# Fitting a nanobody to a mixed polar and nonpolar site

A protein surface that mixes leucine, alanine and valine with charged side chains and exposed backbone poses a chemical problem. A binder must cover the nonpolar parts while replacing the hydrogen bonds that polar groups lose when water is displaced. Here such a site lay on a nuclear transport factor 2 family protein from Burkholderiaceae, and the binder was a nanobody.

Target sequence: MQTNTTVVQTFYDSLATGDLAKALSCLDENIEWITMWDYRANGRGPDAVAEGVLKPFVTDWKQAALVPDRFVAQDDSVISLGRFDLVHAVTGKRAVGRYAHAWTVKGGRIVRFEQFIDTLAVKNASH

Starting nanobody: EVQLVESGGGVVQPGGSLRLSCVASRITVSIDFMAWYRQTPGNQRDWLATIISNDNTRYADSVKGRFTVSRDNAKNTVYLQMNSLRPEDTALYYCRDVFKGYWGQGTLVTVSS

In silico complex, binder last:
Amino acid sequence: MQTNTTVVQTFYDSLATGDLAKALSCLDENIEWITMWDYRANGRGPDAVAEGVLKPFVTDWKQAALVPDRFVAQDDSVISLGRFDLVHAVTGKRAVGRYAHAWTVKGGRIVRFEQFIDTLAVKNASH
Amino acid sequence: EVQLVESGGGVVQPGGSLRLSCVASRITVSIDFMAWYRQTPGNQRDWLATIISNDNTRYADSVKGRFTVSRDNAKNTVYLQMNSLRPEDTALYYCRDVFKGYWGQGTLVTVSS
Repeated sequence: MQTNTTVVQTFYDSLATGDLAKALSCLDENIEWITMWDYRANGRGPDAVAEGVLKPFVTDWKQAALVPDRFVAQDDSVISLGRFDLVHAVTGKRAVGRYAHAWTVKGGRIVRFEQFIDTLAVKNASH
Repeated sequence: EVQLVESGGGVVQPGGSLRLSCVASRITVSIDFMAWYRQTPGNQRDWLATIISNDNTRYADSVKGRFTVSRDNAKNTVYLQMNSLRPEDTALYYCRDVFKGYWGQGTLVTVSS
């Protein structure tokens, strides 16, 4: 039996290992993906997430660790707190900080994602 | 229409090496995000490696240190160098366009003594 936290953990694990297709397979076809940084989904669905968020993110960040260290789950909601540790592919600069992610999971699929992140740390490393 | 063609499979003894190639039939101007998988009969395809660039690659633990993925943009080709091959590496090997989901037809690797 797959819990909502397990679905979210699968997404993080897939990103961390580099199995990006598996990460996308966790997403509902109408997922709403809301970010605080500049990488944004233009519309709903896994294709919008892939084009607006995952592709530019993995291209820009040669070393990209998003490591959850705390989950709070209730009903459909999973809140993940963790750290990011990113190395920019062009500048070589490192962005290190903490994030909060709000996930909504229904029927074993992620239907909504909302990011809260230190955008200054990310922006400073990209220049 | 993008078509992926794998080649380089064959029969090799344990400890041997092979290099697989994956060629896209059409050149795209966008970044190719490519991955290698393998499949044994009756099982799901197992992820092995992903390449974003020659300096940005990831590997499954089962092949780390033995397999190396690389890309030659001039030839529109992705390679999988497989070293120290073992009988359990016997499988049908596929390349995949990660984001568009295209699969190749596969190339068979047999490792037997």

The structures and binding changes described here were predicted by computation, not observed in experiments. Residues are numbered sequentially along each chain, without an antibody numbering scheme. Every edit was in the binder, in one of its three binding loops (CDR1 to CDR3). Each variant was compared with the parent, the best design up to that point.

## Phe99Tyr

Phe99Tyr, in CDR3, caused a large decrease in predicted affinity. The phenylalanine had rested against target Leu20, Leu24, Ala50, Leu54 and Lys55, whereas the variant could not be placed reliably. Tyrosine's added hydroxyl probably lacked room or a hydrogen-bond partner in this mostly nonpolar pocket. The parent was kept.

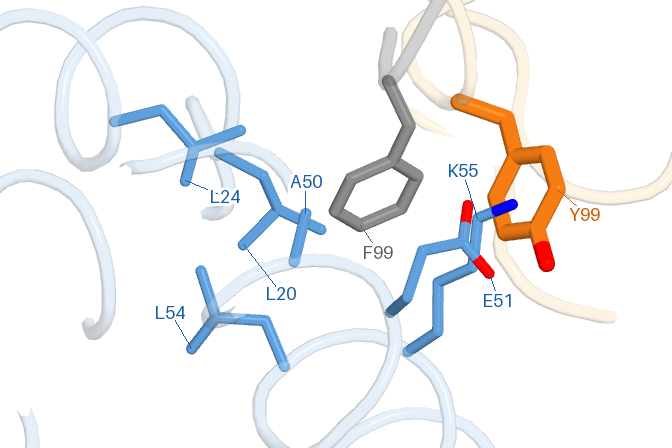
Phe99Tyr laid onto the parent's pose near target Leu20, Leu24, Leu54 and Lys55, with the old side chain gray, the new one orange and target residues blue. Only one of the repeated predictions is pictured each time, with dashes for its possible hydrogen bonds; the discussion ignores those that don't recur across predictions.

## Phe33His

With Phe33His in CDR1, the design ranked lower. Phenylalanine had touched target Lys55 and Val58, but histidine reached only Lys55. The smaller, more polar ring probably covered this surface less well, and Phe33 stayed.

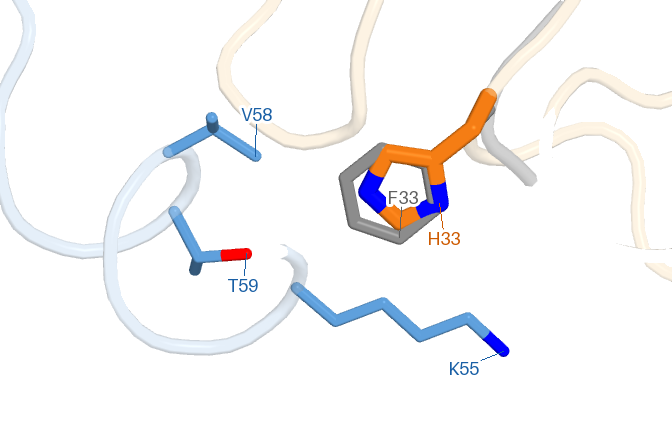
Phe33His beside target Lys55, Val58 and Thr59.

## Arg96Glu

The CDR3 edit Arg96Glu was predicted to be strongly deleterious and was dropped. Arginine had only grazed target Ala21, and the glutamate variant had no dependable pose. So slight a contact does not explain the result, though a negative charge may be unwelcome near target Asp19.

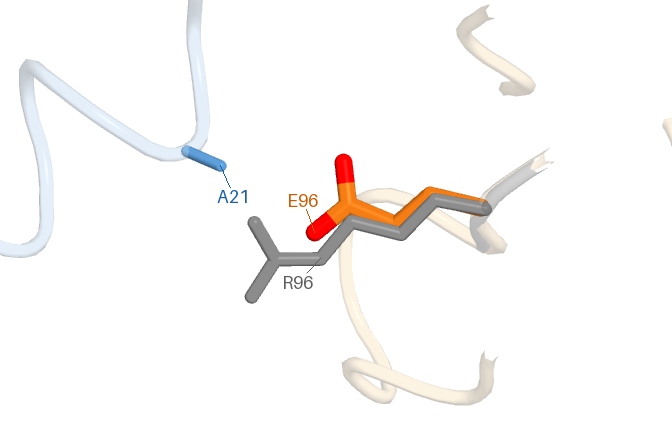
Arg96Glu laid onto the parent's pose beside target Ala21.

## Thr50Asn, Asn56Gln and Phe99Tyr

Together, Thr50Asn, Asn56Gln and Phe99Tyr ranked far below the parent. In CDR2, Thr50 and Asn56 had hydrogen-bonded to the target backbone at Gly18 and Val58, respectively. The variant's placement was uncertain and it was discarded. Because Phe99Tyr was very damaging alone, little could be learned about the other two edits.

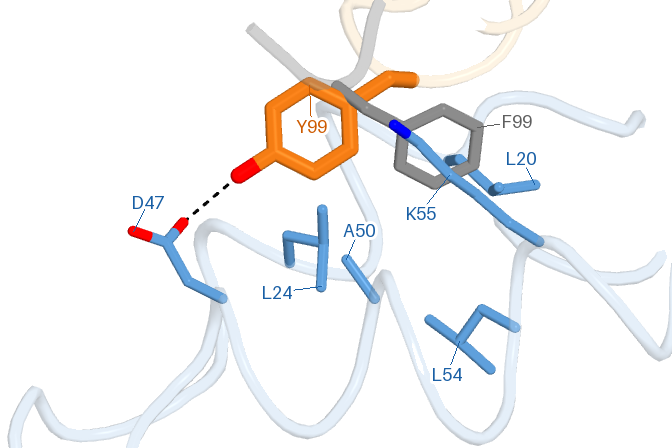
Phe99Tyr in this variant, with target Leu20, Leu24, Ala50, Leu54 and Lys55.

## Phe33Leu, Asn56Thr and Arg58Leu

Predicted affinity fell sharply with Phe33Leu, Asn56Thr and Arg58Leu, so the parent remained. The edits removed the ring against target Lys55 and Val58, shortened a hydrogen-bonding side chain and replaced the CDR2 arginine lying on target Gly18. No trustworthy pose emerged, and the loss could not be assigned to one edit.

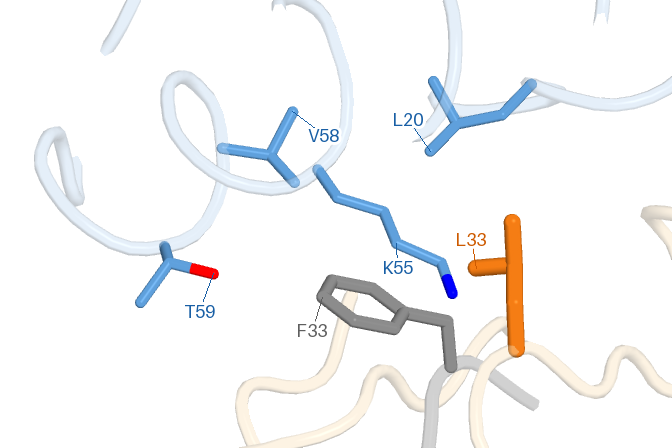
Phe33Leu with target Leu20, Lys55, Val58 and Thr59.

## Thr28Asp, Phe33Trp and Arg58Phe

The variant carrying Thr28Asp, Phe33Trp and Arg58Phe was far inferior by the score and was set aside. Thr28, in CDR1, had made no lasting target contact, while the other edits put new aromatic rings at contacting positions. Crowding was possible, but without a reliable pose the cause stayed open.

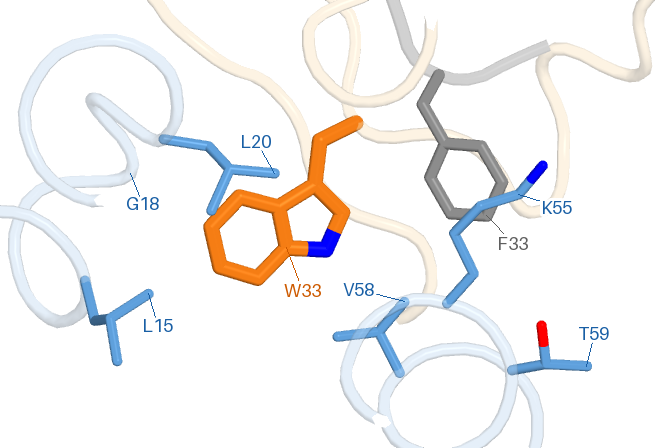
Phe33Trp among target Gly18, Leu20, Lys55 and Val58.

## Arg58Gly

Arg58Gly was predicted to be neutral and was not adopted. The contact with target Gly18 vanished and the binder shifted. Framework Tyr37 and Trp47 lost their contacts with target Asp19, and Trp47 also left Thr17.

In exchange, binder Arg96 formed a salt bridge with Asp19, Asn54 met target Thr59, and Val98 made a backbone hydrogen bond with target Ala21. These gains apparently balanced the losses.

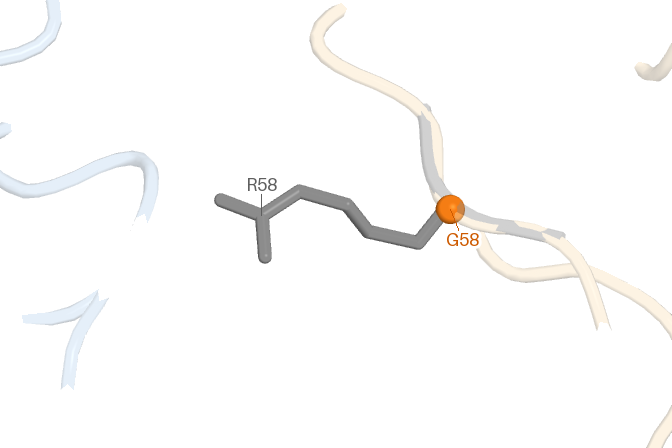
Arg58Gly with the old binder laid onto the new pose, and no target residue near enough to be drawn.

## Asp55Gly

Asp55Gly, in CDR2, lowered predicted affinity greatly, and the aspartate was retained. It had only brushed target Lys62, yet the variant had no credible pose. Lost charge attraction or a more flexible loop might be responsible, but the contacts do not settle it.

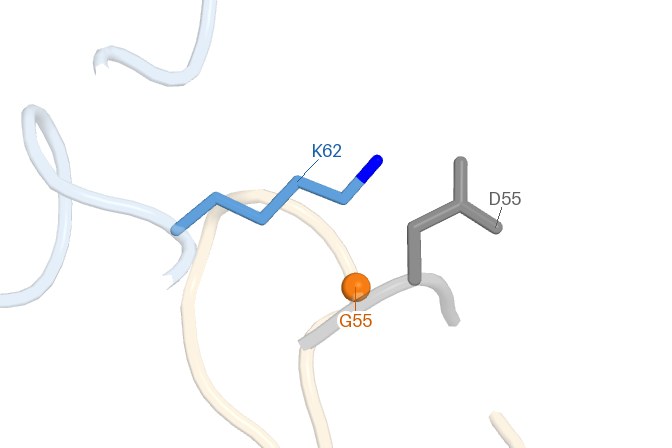
Asp55Gly laid onto the parent's pose near target Lys62.

## Arg96Val

Arg96Val ranked higher and became the parent. Arginine's marginal contact with target Ala21 disappeared, and valine made no steady contact of its own. Any benefit was therefore probably indirect, perhaps through how the loops settled on the target.

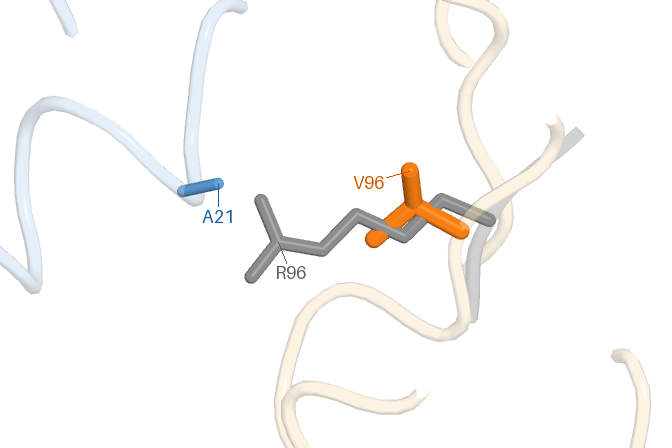
Arg96Val near target Ala21.

## Asn56Arg, Val98Phe and Phe99Asp

The combination of Asn56Arg, Val98Phe and Phe99Asp was predicted to be highly deleterious and was rejected. In this parent Asn56 only skimmed target Lys62, Val98 lay against target Leu20 and Ala21, and Phe99 filled its pocket. The variant could not be positioned with confidence. Burying a carboxylate among leucines would be costly, although the other edits may also have contributed.

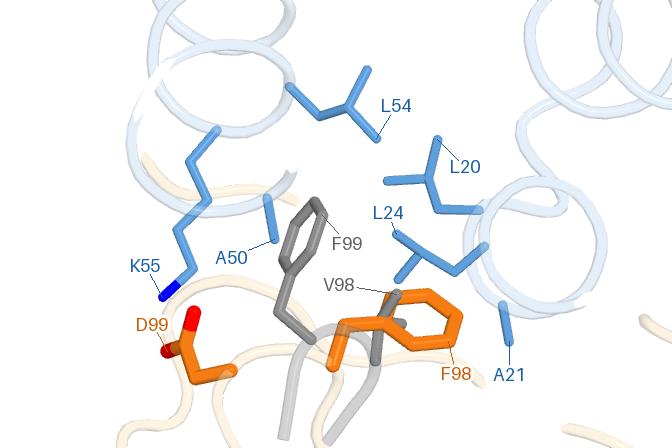
Phe99Asp and Val98Phe laid onto the parent's pose, with target Leu20, Ala21, Leu24 and Leu54.

## Ile52Thr

Predicted affinity decreased with Ile52Thr in CDR2. Isoleucine had packed against target Val58, a contact the shorter, polar threonine did not hold. Binder Thr50 and Arg58 also lost touch with target Gly18, and Ser53 lost its hydrogen bond to target Thr59. A new bond from Tyr37 to the backbone of target Ala21 apparently did not compensate. Ile52, which may help seat the whole loop, was kept.

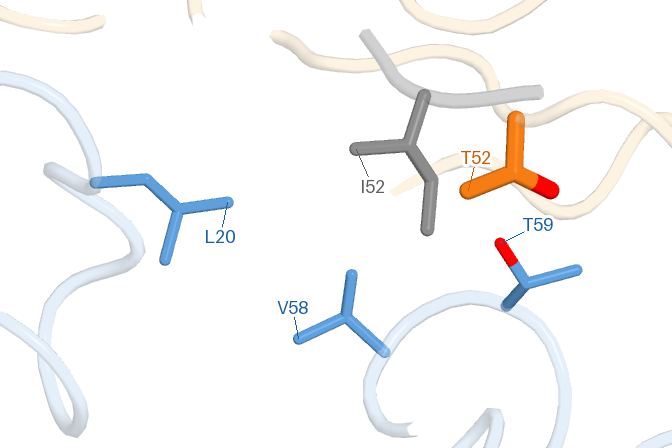
Ile52Thr with target Leu20, Val58 and Thr59.

## Phe33Trp

On its own, Phe33Trp ranked much lower and was not kept. Tryptophan retained target Lys55 and Val58 and added Leu20, while binder Asp32 gained a salt bridge with Lys55. However, Ser53 and Asn54 lost hydrogen bonds to target Thr59, and Arg58 lost one to the backbone of target Ala16. The larger ring probably displaced CDR2, showing how local gains can carry costs elsewhere.

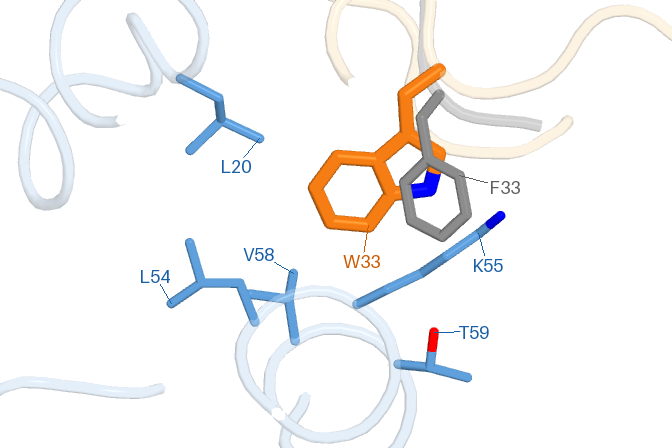
Phe33Trp against target Leu20, Lys55 and Val58.

## Ser53Asp, Asn56Glu and Val98Ala

Ser53Asp, Asn56Glu and Val98Ala together increased predicted affinity, giving a new parent. Asp53 kept serine's hydrogen bond to target Thr59 and also packed against it. Where asparagine had hardly reached target Lys62, the longer Glu56 lay along target Gln63 and hydrogen-bonded to both its side chain and backbone.

Ala98 still touched target Leu20 and exchanged valine's packing on Ala21 for a backbone hydrogen bond, perhaps because a smaller side chain let the chains approach. Binder Phe33 lost contact with target Val58. No edit was tested alone, so the credit belongs to the set.

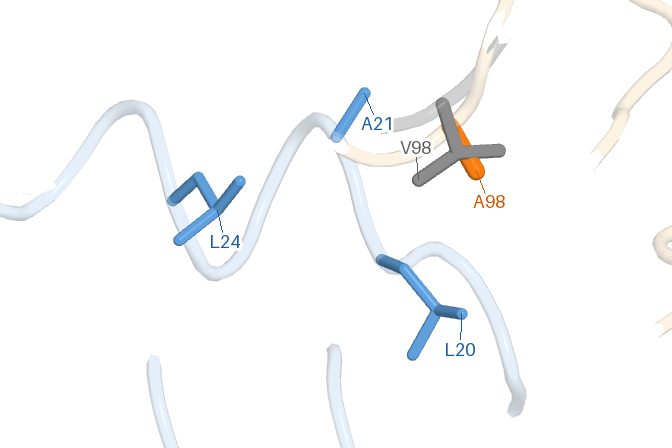
Val98Ala beside target Leu20, Ala21 and Leu24.

## Phe99Pro

Phe99Pro was inferior by the score, and phenylalanine stayed. Proline touched target Leu20 and Lys55 but no longer reached Leu24, Ala50 or Leu54, probably leaving the pocket underfilled. Binder Thr50 and Asp53 also lost their hydrogen bonds to the target. New contacts from binder Asp32, Phe33 and Tyr37 apparently fell short of replacing them.

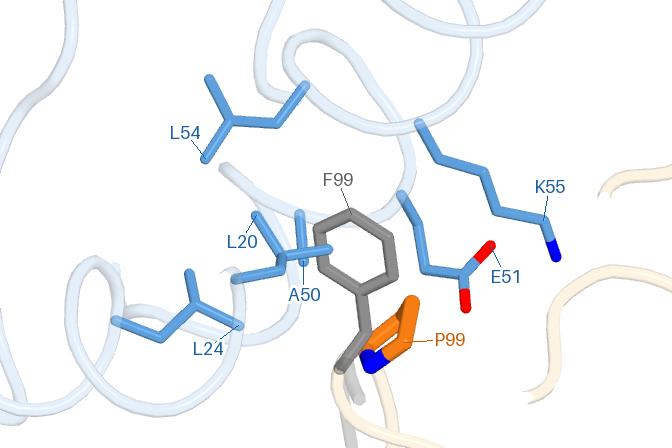
Phe99Pro with target Leu20, Leu24, Ala50, Leu54 and Lys55.

## Val96Arg

The reversion Val96Arg was predicted to be beneficial and was carried forward. Arginine again made only glancing contact with target Ala21, but binder Lys100 gained a salt bridge with target Asp47. Meanwhile Tyr37 lost its hydrogen bond to target Asp19, and Ala98 left target Leu20. Since the opposite edit had helped earlier, the preference here seems to depend on the changes at binder positions 53, 56 and 98.

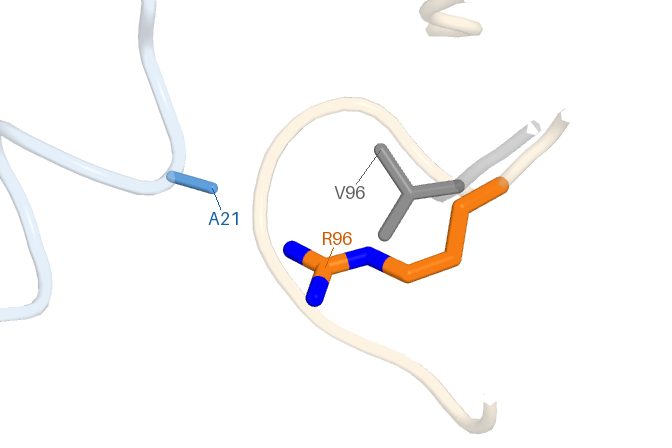
Val96Arg near target Ala21.

## Ile52Asn, Asp53His and Phe99Ile

With Ile52Asn, Asp53His and Phe99Ile, the design ranked far lower and was discarded. Asn52 lost target Val58, His53 touched target Thr59 without hydrogen-bonding to it, and Ile99 reached only Leu20 of the pocket. Contacts also rearranged around binder Phe33, Tyr37 and Trp47. The lost packing echoed the single edits at 52 and 99, but each edit's share was unknown.

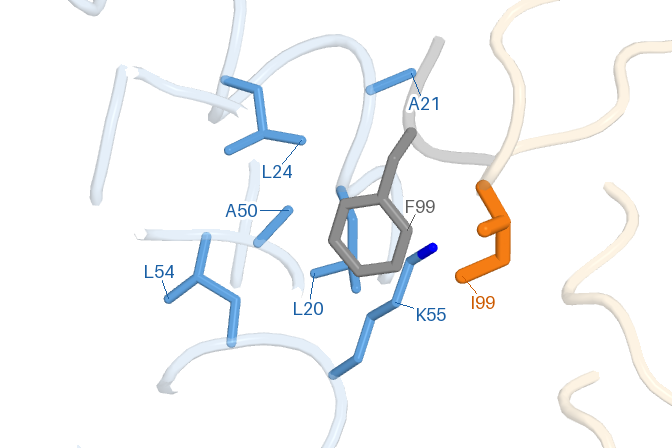
Phe99Ile with target Leu20, Leu24, Ala50 and Leu54.

## What this target wants from a binder

The best design carried Ser53Asp, Asn56Glu and Val98Ala, with Arg96 restored. It ranked far above the start, and its interface was predicted with confidence.

Final nanobody: EVQLVESGGGVVQPGGSLRLSCVASRITVSIDFMAWYRQTPGNQRDWLATIIDNDETRYADSVKGRFTVSRDNAKNTVYLQMNSLRPEDTALYYCRDAFKGYWGQGTLVTVSS

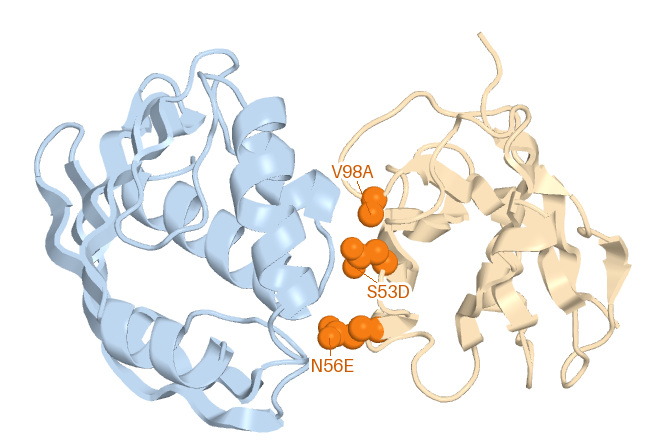
The final complex, with the target pale blue, the binder pale orange and side chains that differ from the start as orange spheres.

The predictions favor a closely fitted nonpolar core: binder Phe99 in the pocket around target Leu20, Leu24 and Leu54, Ile52 on target Val58, and Phe33 against target Lys55. Framework Trp47, never edited, covered target Thr17 to Asp19.

Around this core, they favor hydrogen-bonding partners: Asp53 for target Thr59, Glu56 for target Gln63 and a small Ala98 bonding through its backbone to target Ala21, all supported only as a set. Binder Thr50, Asn54 and Arg58 bonded to target backbone, although Arg58 had been dispensable in the starting design. Lys100 paired with target Asp47.

The predictions argue against tyrosine or proline at binder position 99, histidine or tryptophan at 33, threonine at 52, glycine at 55 and glutamate at 96. Whether they favor arginine or valine at 96 depends on the rest of the binder.